The target is large ribosomal subunit protein uL11 from Alphaproteobacteria.

Target sequence: MAVVSKESKKKVPVKTIRLKIGAGEATPKPPVGPALGQHGLNIQEFCKSFNAKTEHLEKGAPVKVLIDVYADRKFDFRVTKPVASYLLKKAAGVSKGSSSTGKGSPIATLSRAKLEEIASFKIDDMNAYDIASAARTLEGSARSLGIQIKD

Starting minibinder: MSIYELMIIMIIILAEVFKEDPEVGEEYQDEFEDLVYRYYEEGESEEESKRLLRRLMKRMLRFVIRQLRRRQ

Co-folded model of the target and the binder:
Amino acid sequence: MAVVSKESKKKVPVKTIRLKIGAGEATPKPPVGPALGQHGLNIQEFCKSFNAKTEHLEKGAPVKVLIDVYADRKFDFRVTKPVASYLLKKAAGVSKGSSSTGKGSPIATLSRAKLEEIASFKIDDMNAYDIASAARTLEGSARSLGIQIKD
Amino acid sequence: MSIYELMIIMIIILAEVFKEDPEVGEEYQDEFEDLVYRYYEEGESEEESKRLLRRLMKRMLRFVIRQLRRRQ
């Protein structure tokens, strides 16, 4: 049976290019130039548009960009902010230029009960040992990221 | 649970995925960041964003737990 393909028959990019670029720092140099050049895209047009679009962000902040390439060598792009860095900076109140709240705070705070609730999330074939082990592992990862666990 | 707390928890899980397999981590990170961008920049509703985030979180948790079982 043919897949229900009306959605897949709509205009679809030939290729989607994924790059990590510093905000305001797109240039024709690698990795941007070669990635776009492989598909014949206007490298300077992209760099100008990207730098303008990311001008409100902290310069050099790592962002991901998704570039949809179409058959006529036109493209659209959208910028995906690096969520981990951005959210952690905002939660800690240490982000430059976006907020100035409290000092000496951990990057983020999460209750132990909440962490254990997530580890016990309904997943088929889980047992009590798996839940306890997952919770301990996630707590360690949280602390390594600078996330404080509170009761 | 607030959408903010959910995102923080998913960042913790992503860190663990990266420890187990950086390539899988990159793929899940791409999906996670796209969902967050849709919420903050494209006006996706909080309710729909939470639904999609929880679904991705379940997939990531299954991966982490599977890797923990292998080390047993």

All structures and binding changes here come from computation, with nothing measured.

## Mutant 1: Glu16→Trp + Glu41→Asp

Glu16, in the binder's first helix, touches target Thr137 and hydrogen-bonds to Ser141, while binder Glu41, in helix 2, has no steady contact. Predicted affinity falls sharply, and no reliable pose emerges. A bulky indole may fit poorly at that polar spot, though either mutation could be responsible.

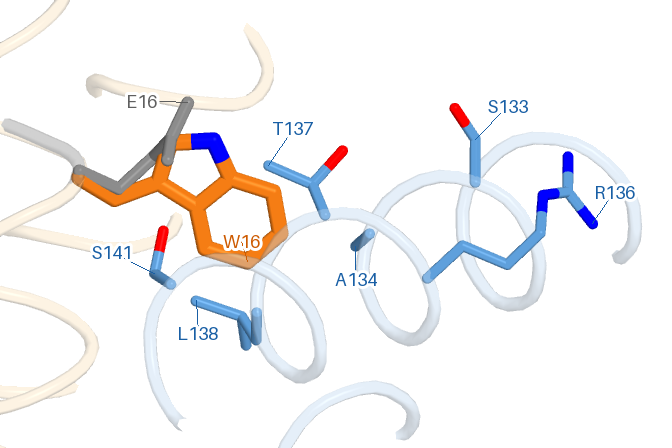
Glu16→Trp overlaid on the parent's pose near Thr137 and Ser141, with the old side chain gray, the new orange and target residues blue. Dashes in these pictures mark polar contacts in a single prediction; the discussion ignores those that don't recur across predictions.

## Mutant 2: Glu33→Lys

Glu33, in helix 2, rests against target Val83. The mutant is far less likely to bind, by the model, and cannot be placed with confidence. The added positive charge may be repelled by the target's nearby Lys64 and Lys81.

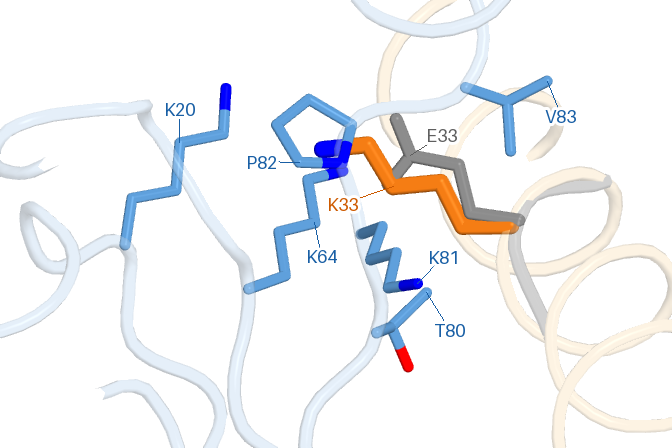
Glu33→Lys overlaid on the parent's pose near target Lys64, Lys81 and Val83.

## Mutant 3: Ile12→Asn

Ile12, in helix 1, nestles among target Leu138, Ser141, Ala142 and Ile147. The swap is predicted to destabilize the complex severely, leaving no trustworthy pose. This mostly nonpolar pocket probably offers an amide too few hydrogen-bond partners.

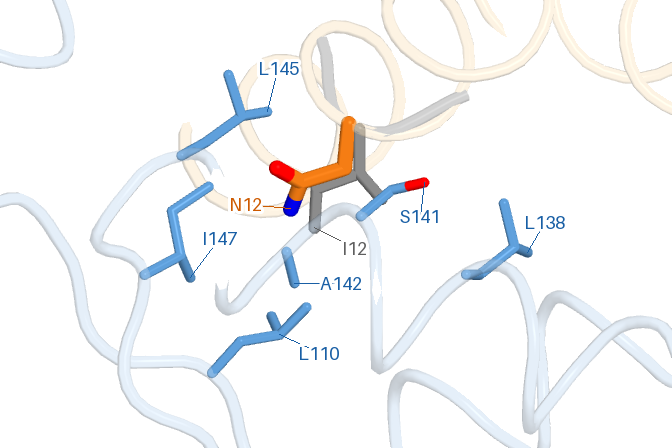
Ile12→Asn overlaid on the parent's pose among target Leu138, Ala142 and Ile147.

## Mutant 4: Ile8→Leu + Tyr37→Thr

Ile8, in helix 1, contacts target Ala108, and binder Tyr37, in helix 2, only grazes target Thr80 and Lys81. The pair is expected to reduce affinity greatly. With no dependable pose, the cause stays open.

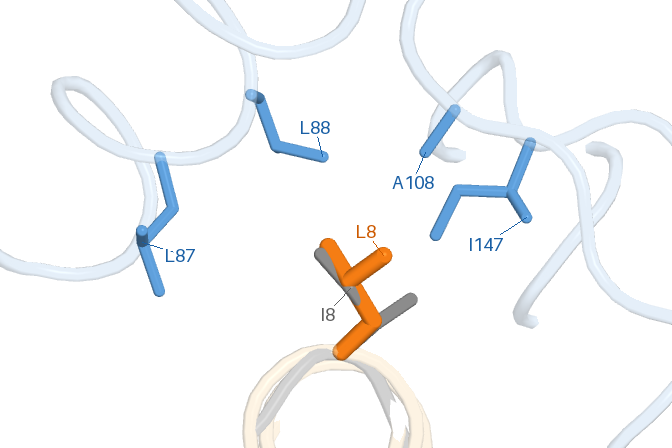
Ile8→Leu overlaid on the parent's pose near target Leu87, Ala108 and Ile147.

## Mutant 5: Ile11→Leu + Asp30→Trp

Ile11, in helix 1, touches target Leu87, while binder Asp30, in helix 2, forms salt bridges with Arg18 and Lys64 on the target's strands. Predicted affinity rises, and this becomes the parent. Leu11 keeps the same partner, and Trp30 lies across target Arg18, Lys20, Lys64 and Leu66. The long stems of arginine and lysine can cradle an aromatic ring, although this pair alone cannot assign the credit.

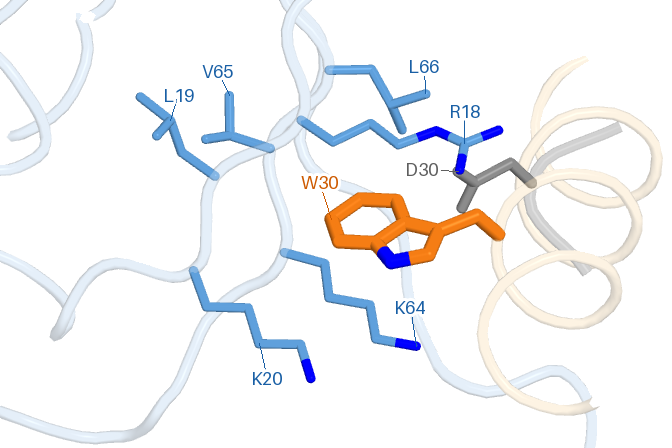
Asp30→Trp beside target Arg18, Lys20, Lys64 and Leu66.

## Mutant 6: Met1→Asn + Ile12→Tyr

The binder's N-terminal Met1 touches target Glu117, and Ile12 fills the pocket by target Leu138. This mutant is predicted to bind much worse and has no credible pose. Tyrosine may be too big where asparagine seemed too polar, but Asn1 could also contribute.

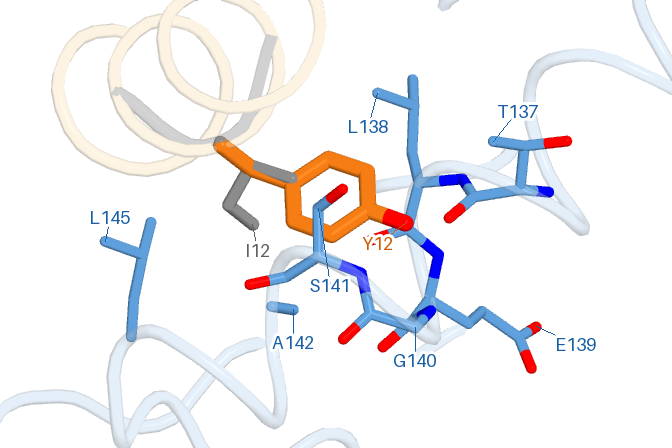
Ile12→Tyr overlaid on the parent's pose near target Leu138, Ser141 and Ala142.

## Mutant 7: Phe32→Asn

Phe32, in helix 2, leans on target Val83. Predicted affinity drops steeply, and the model settles on no clear arrangement. Asparagine probably removes nonpolar cover from the valine and may also weaken the binder's helix.

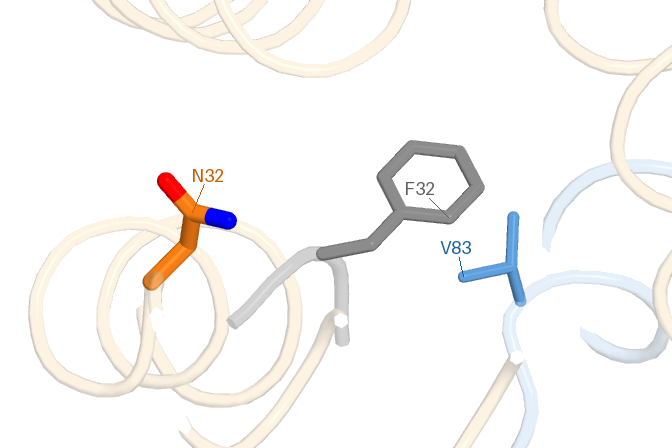
Phe32→Asn overlaid on the parent's pose beside target Val83.

## Mutant 8: Glu41→Ala

In the present parent, Glu41 touches and hydrogen-bonds to target Tyr86. The mutation is expected to reduce affinity. Ala41 makes no lasting contact, and binder Val36 also loses Tyr86, suggesting that the glutamate helps anchor this end of helix 2.

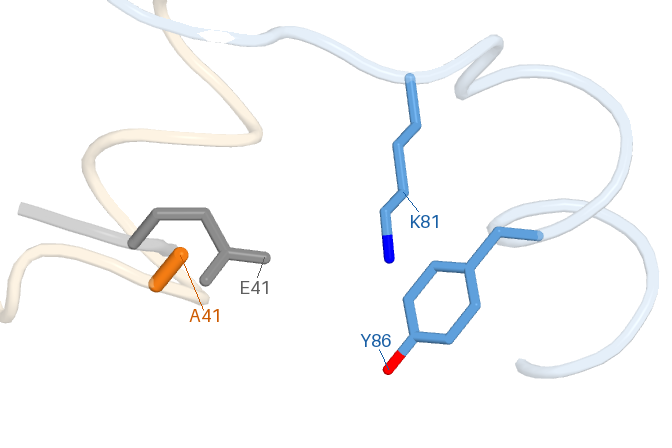
Glu41→Ala near target Lys81 and Tyr86.

## Mutant 9: Gln29→Trp + Tyr37→Phe

In helix 2, Gln29 just brushes target Lys64, and Tyr37 now lies along target Arg78, Val79 and Thr80. The model finds this mutant much less likely to bind. Trp29 reaches target Ser85 and Lys89, while Phe37 shifts to Lys64, Leu66 and Thr80. Binder Glu27 and Glu33 lose their salt bridges as others form, so one or both mutations may seat the helix less favorably.

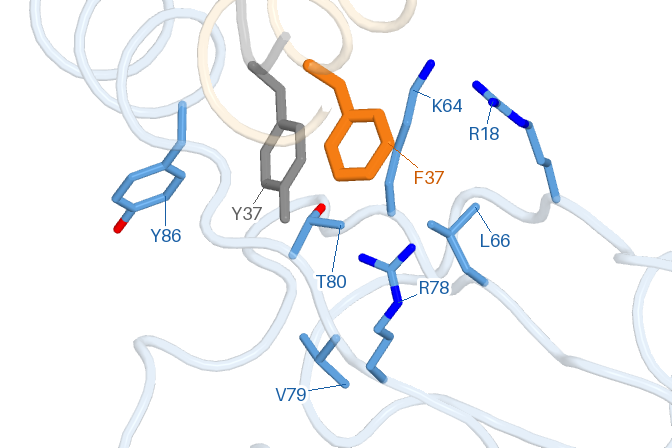
Tyr37→Phe near target Lys64, Leu66, Arg78 and Thr80.

## Mutant 10: Tyr40→Phe

Tyr40, in helix 2, sits against target Tyr86. The change is predicted to stabilize the complex and is carried forward. Phe40 keeps that contact, while binder Met7 gains target Val83 and Ile9 regains target Ile118. The ring seems sufficient, and dropping the hydroxyl may lower the cost of shedding water.

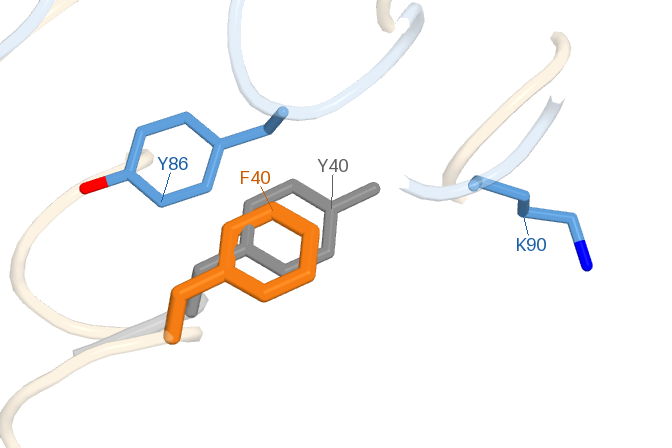
Tyr40→Phe beside target Tyr86 and Lys90.

## Mutant 11: Trp30→Tyr + Glu33→Asp

Trp30 covers the target's strand patch, and Glu33 forms a salt bridge with target Lys64. Predicted affinity falls a long way. The pose shifts, putting Tyr30 on target Thr80 and Asp33 on Val83, hydrogen-bonded to the Ala84 backbone. Both side chains are smaller and may no longer reach their old partners.

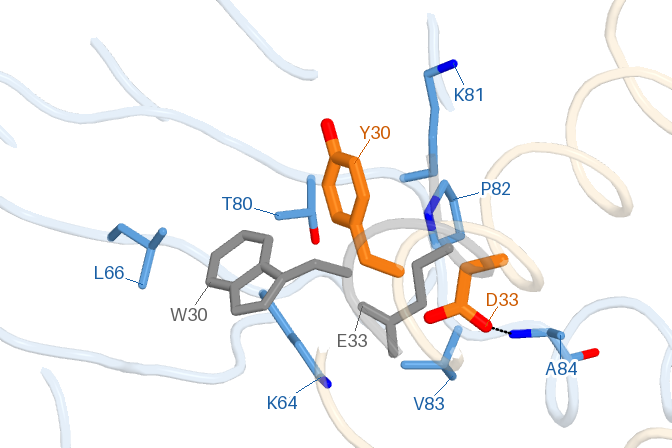
Trp30→Tyr + Glu33→Asp near target Lys64, Thr80, Val83 and Ala84.

## Mutant 12: Ile9→Leu + Val36→Ala

Ile9, in helix 1, touches target Leu110 and Ile118, while binder Val36, in helix 2, meets target Val83 and Tyr86. Together the mutations are expected to enhance affinity, giving a new parent. Leu9 contacts target Leu110 and Leu115, and Ala36 keeps both partners. Each replaces a β-branched residue with a better helix former, which may help, but their effects are not separated.

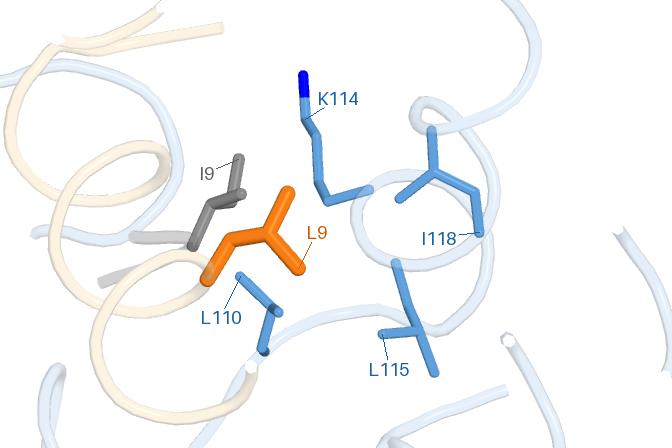
Ile9→Leu among target Leu110, Leu115 and Ile118.

## Mutant 13: Tyr28→Phe + Arg71→Asn

Neither Tyr28, in helix 2, nor Arg71, near the binder's C-terminus, steadily touches the target. Predicted affinity is essentially unchanged, so the parent stays. The replacements also remain off the interface, which probably explains the tolerance.

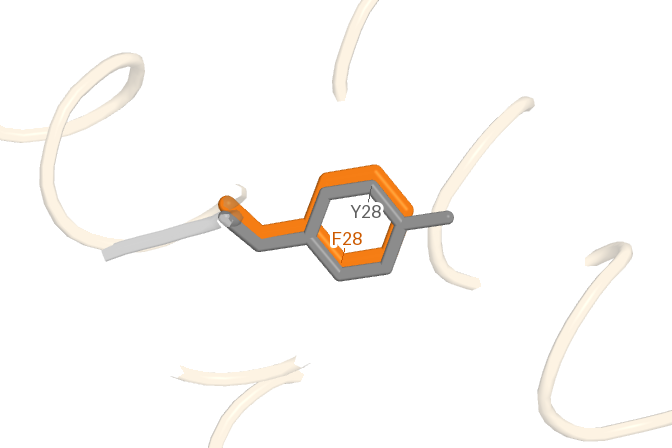
Tyr28→Phe, with no target residue close enough to draw.

## Mutant 14: Tyr37→Asp + Lys58→Ile

Tyr37 lines target Arg78 through Thr80, and binder Lys58, in helix 3, contacts target Phe121 and Ile123. The pair is predicted to destabilize the complex strongly. Ile58 retains both partners, but Asp37 trades its packing for a salt bridge to target Lys64, and binder Glu41 loses its bridge to Lys81. That points toward position 37 without isolating it.

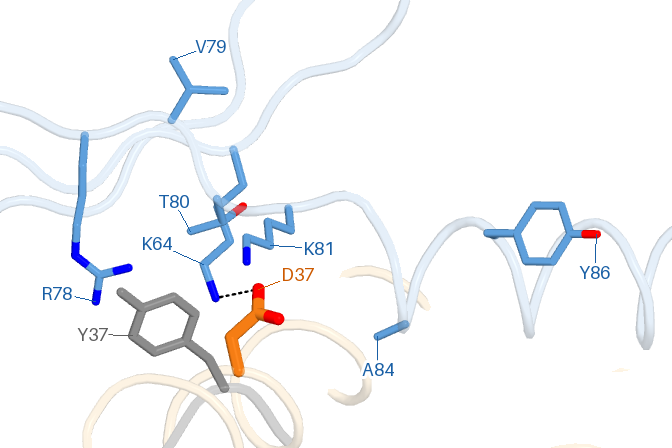
Tyr37→Asp near target Lys64, Arg78, Val79 and Thr80.

## Mutant 15: Trp30→Asp

Trp30 spans target Arg18, Lys20, Lys64 and Leu66, and this mutation restores the starting residue. The result is predicted to bind far worse. Asp30 recovers its salt bridges to Arg18 and Lys64 but leaves Lys20 and Leu66. Broad packing apparently outweighs exposed charge pairs here, supporting a role for Trp30 in the gain of mutant 5.

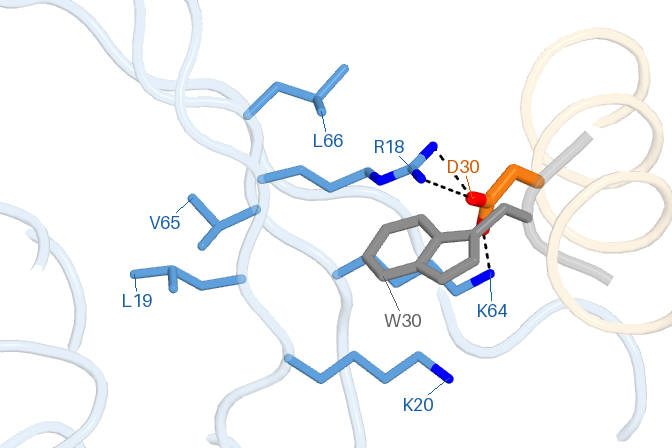
Trp30→Asp beside target Arg18, Lys20, Lys64 and Leu66.

## Mutant 16: Tyr37→Thr

Tyr37, which contacts target Arg78, Val79 and Thr80, now changes alone. Predicted affinity falls. Thr37 keeps only Thr80 of those three and adds a hydrogen bond to target Tyr86, which seems not to repay the lost surface.

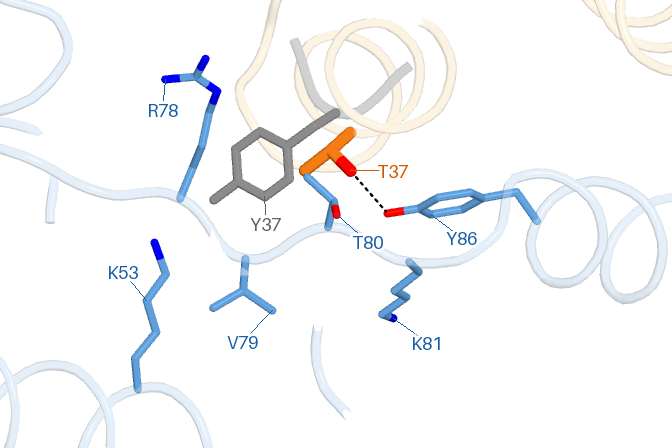
Tyr37→Thr near target Arg78, Thr80 and Tyr86.

## Mutant 17: Tyr4→Ile

Tyr4, early in helix 1, lies against target Leu87 and Lys90. The mutation is expected to reduce affinity substantially. Ile4 only skims Lys90, and neighboring binder Met7 loses target Val83. Isoleucine probably lacks the reach and flat face to cover this helical surface.

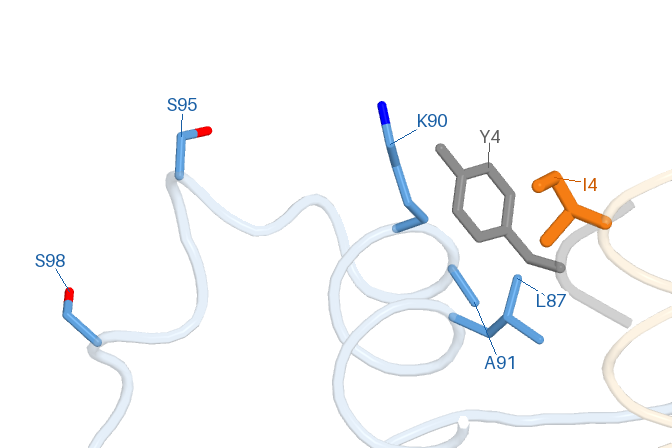
Tyr4→Ile near target Leu87 and Lys90.

## Mutant 18: Lys58→Gln + Arg62→Tyr

In helix 3, Lys58 touches target Phe121 and Ile123, while Arg62 touches Ile123 and forms a salt bridge with target Asp124. The mutant is predicted to bind about as well as the parent, which is retained. Gln58 keeps Phe121 and Tyr62 keeps Ile123, so the positive charges look dispensable, unless opposing effects cancel.

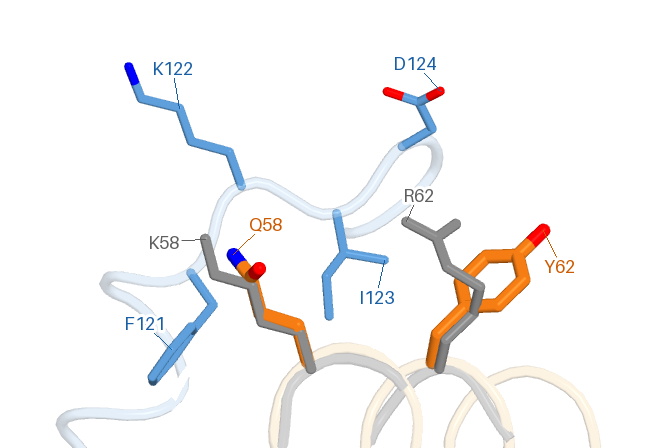
Lys58→Gln + Arg62→Tyr beside target Phe121, Ile123 and Asp124.

## What the target wants

The best design is mutant 12, carrying Ile9→Leu + Ile11→Leu + Asp30→Trp + Val36→Ala + Tyr40→Phe. It is predicted to bind far better than the start, with a confidently modelled interface.

Final sequence: MSIYELMILMLIILAEVFKEDPEVGEEYQWEFEDLAYRYFEEGESEEESKRLLRRLMKRMLRFVIRQLRRRQ

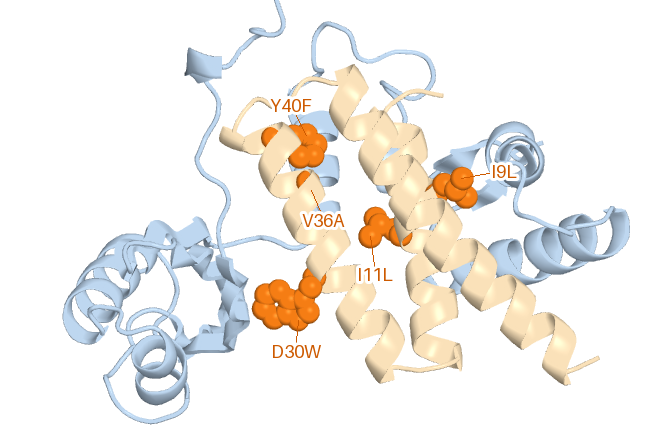
The final complex, with the target pale blue, the binder pale orange and side chains that differ from the start as orange spheres.

On binder helix 1, the predictions favor a mid-sized aliphatic residue, Ile12, in the pocket of target Leu138, Ala142 and Ile147, and aromatic Tyr4 over target Leu87 and Lys90. Leucines at 9 and 11 fit, though each arrived with another mutation.

On helix 2, they favor broad rings: Trp30 across the target's basic strands, Phe32 on Val83, Tyr37 along Arg78 through Thr80, and Phe40 on Tyr86. Small Ala36 fits between them. Glutamates at 33 and 41 suit target Lys64, Lys81 and Tyr86.

Helix 3 covers target Phe121 and Ile123, where binder positions 58 and 62 appear flexible, as do the noncontacting 28 and 71. The predictions argue against a polar residue at 12, a positive charge at 33, and trading an aromatic contact for a small side chain, even one that gains a salt bridge or hydrogen bond.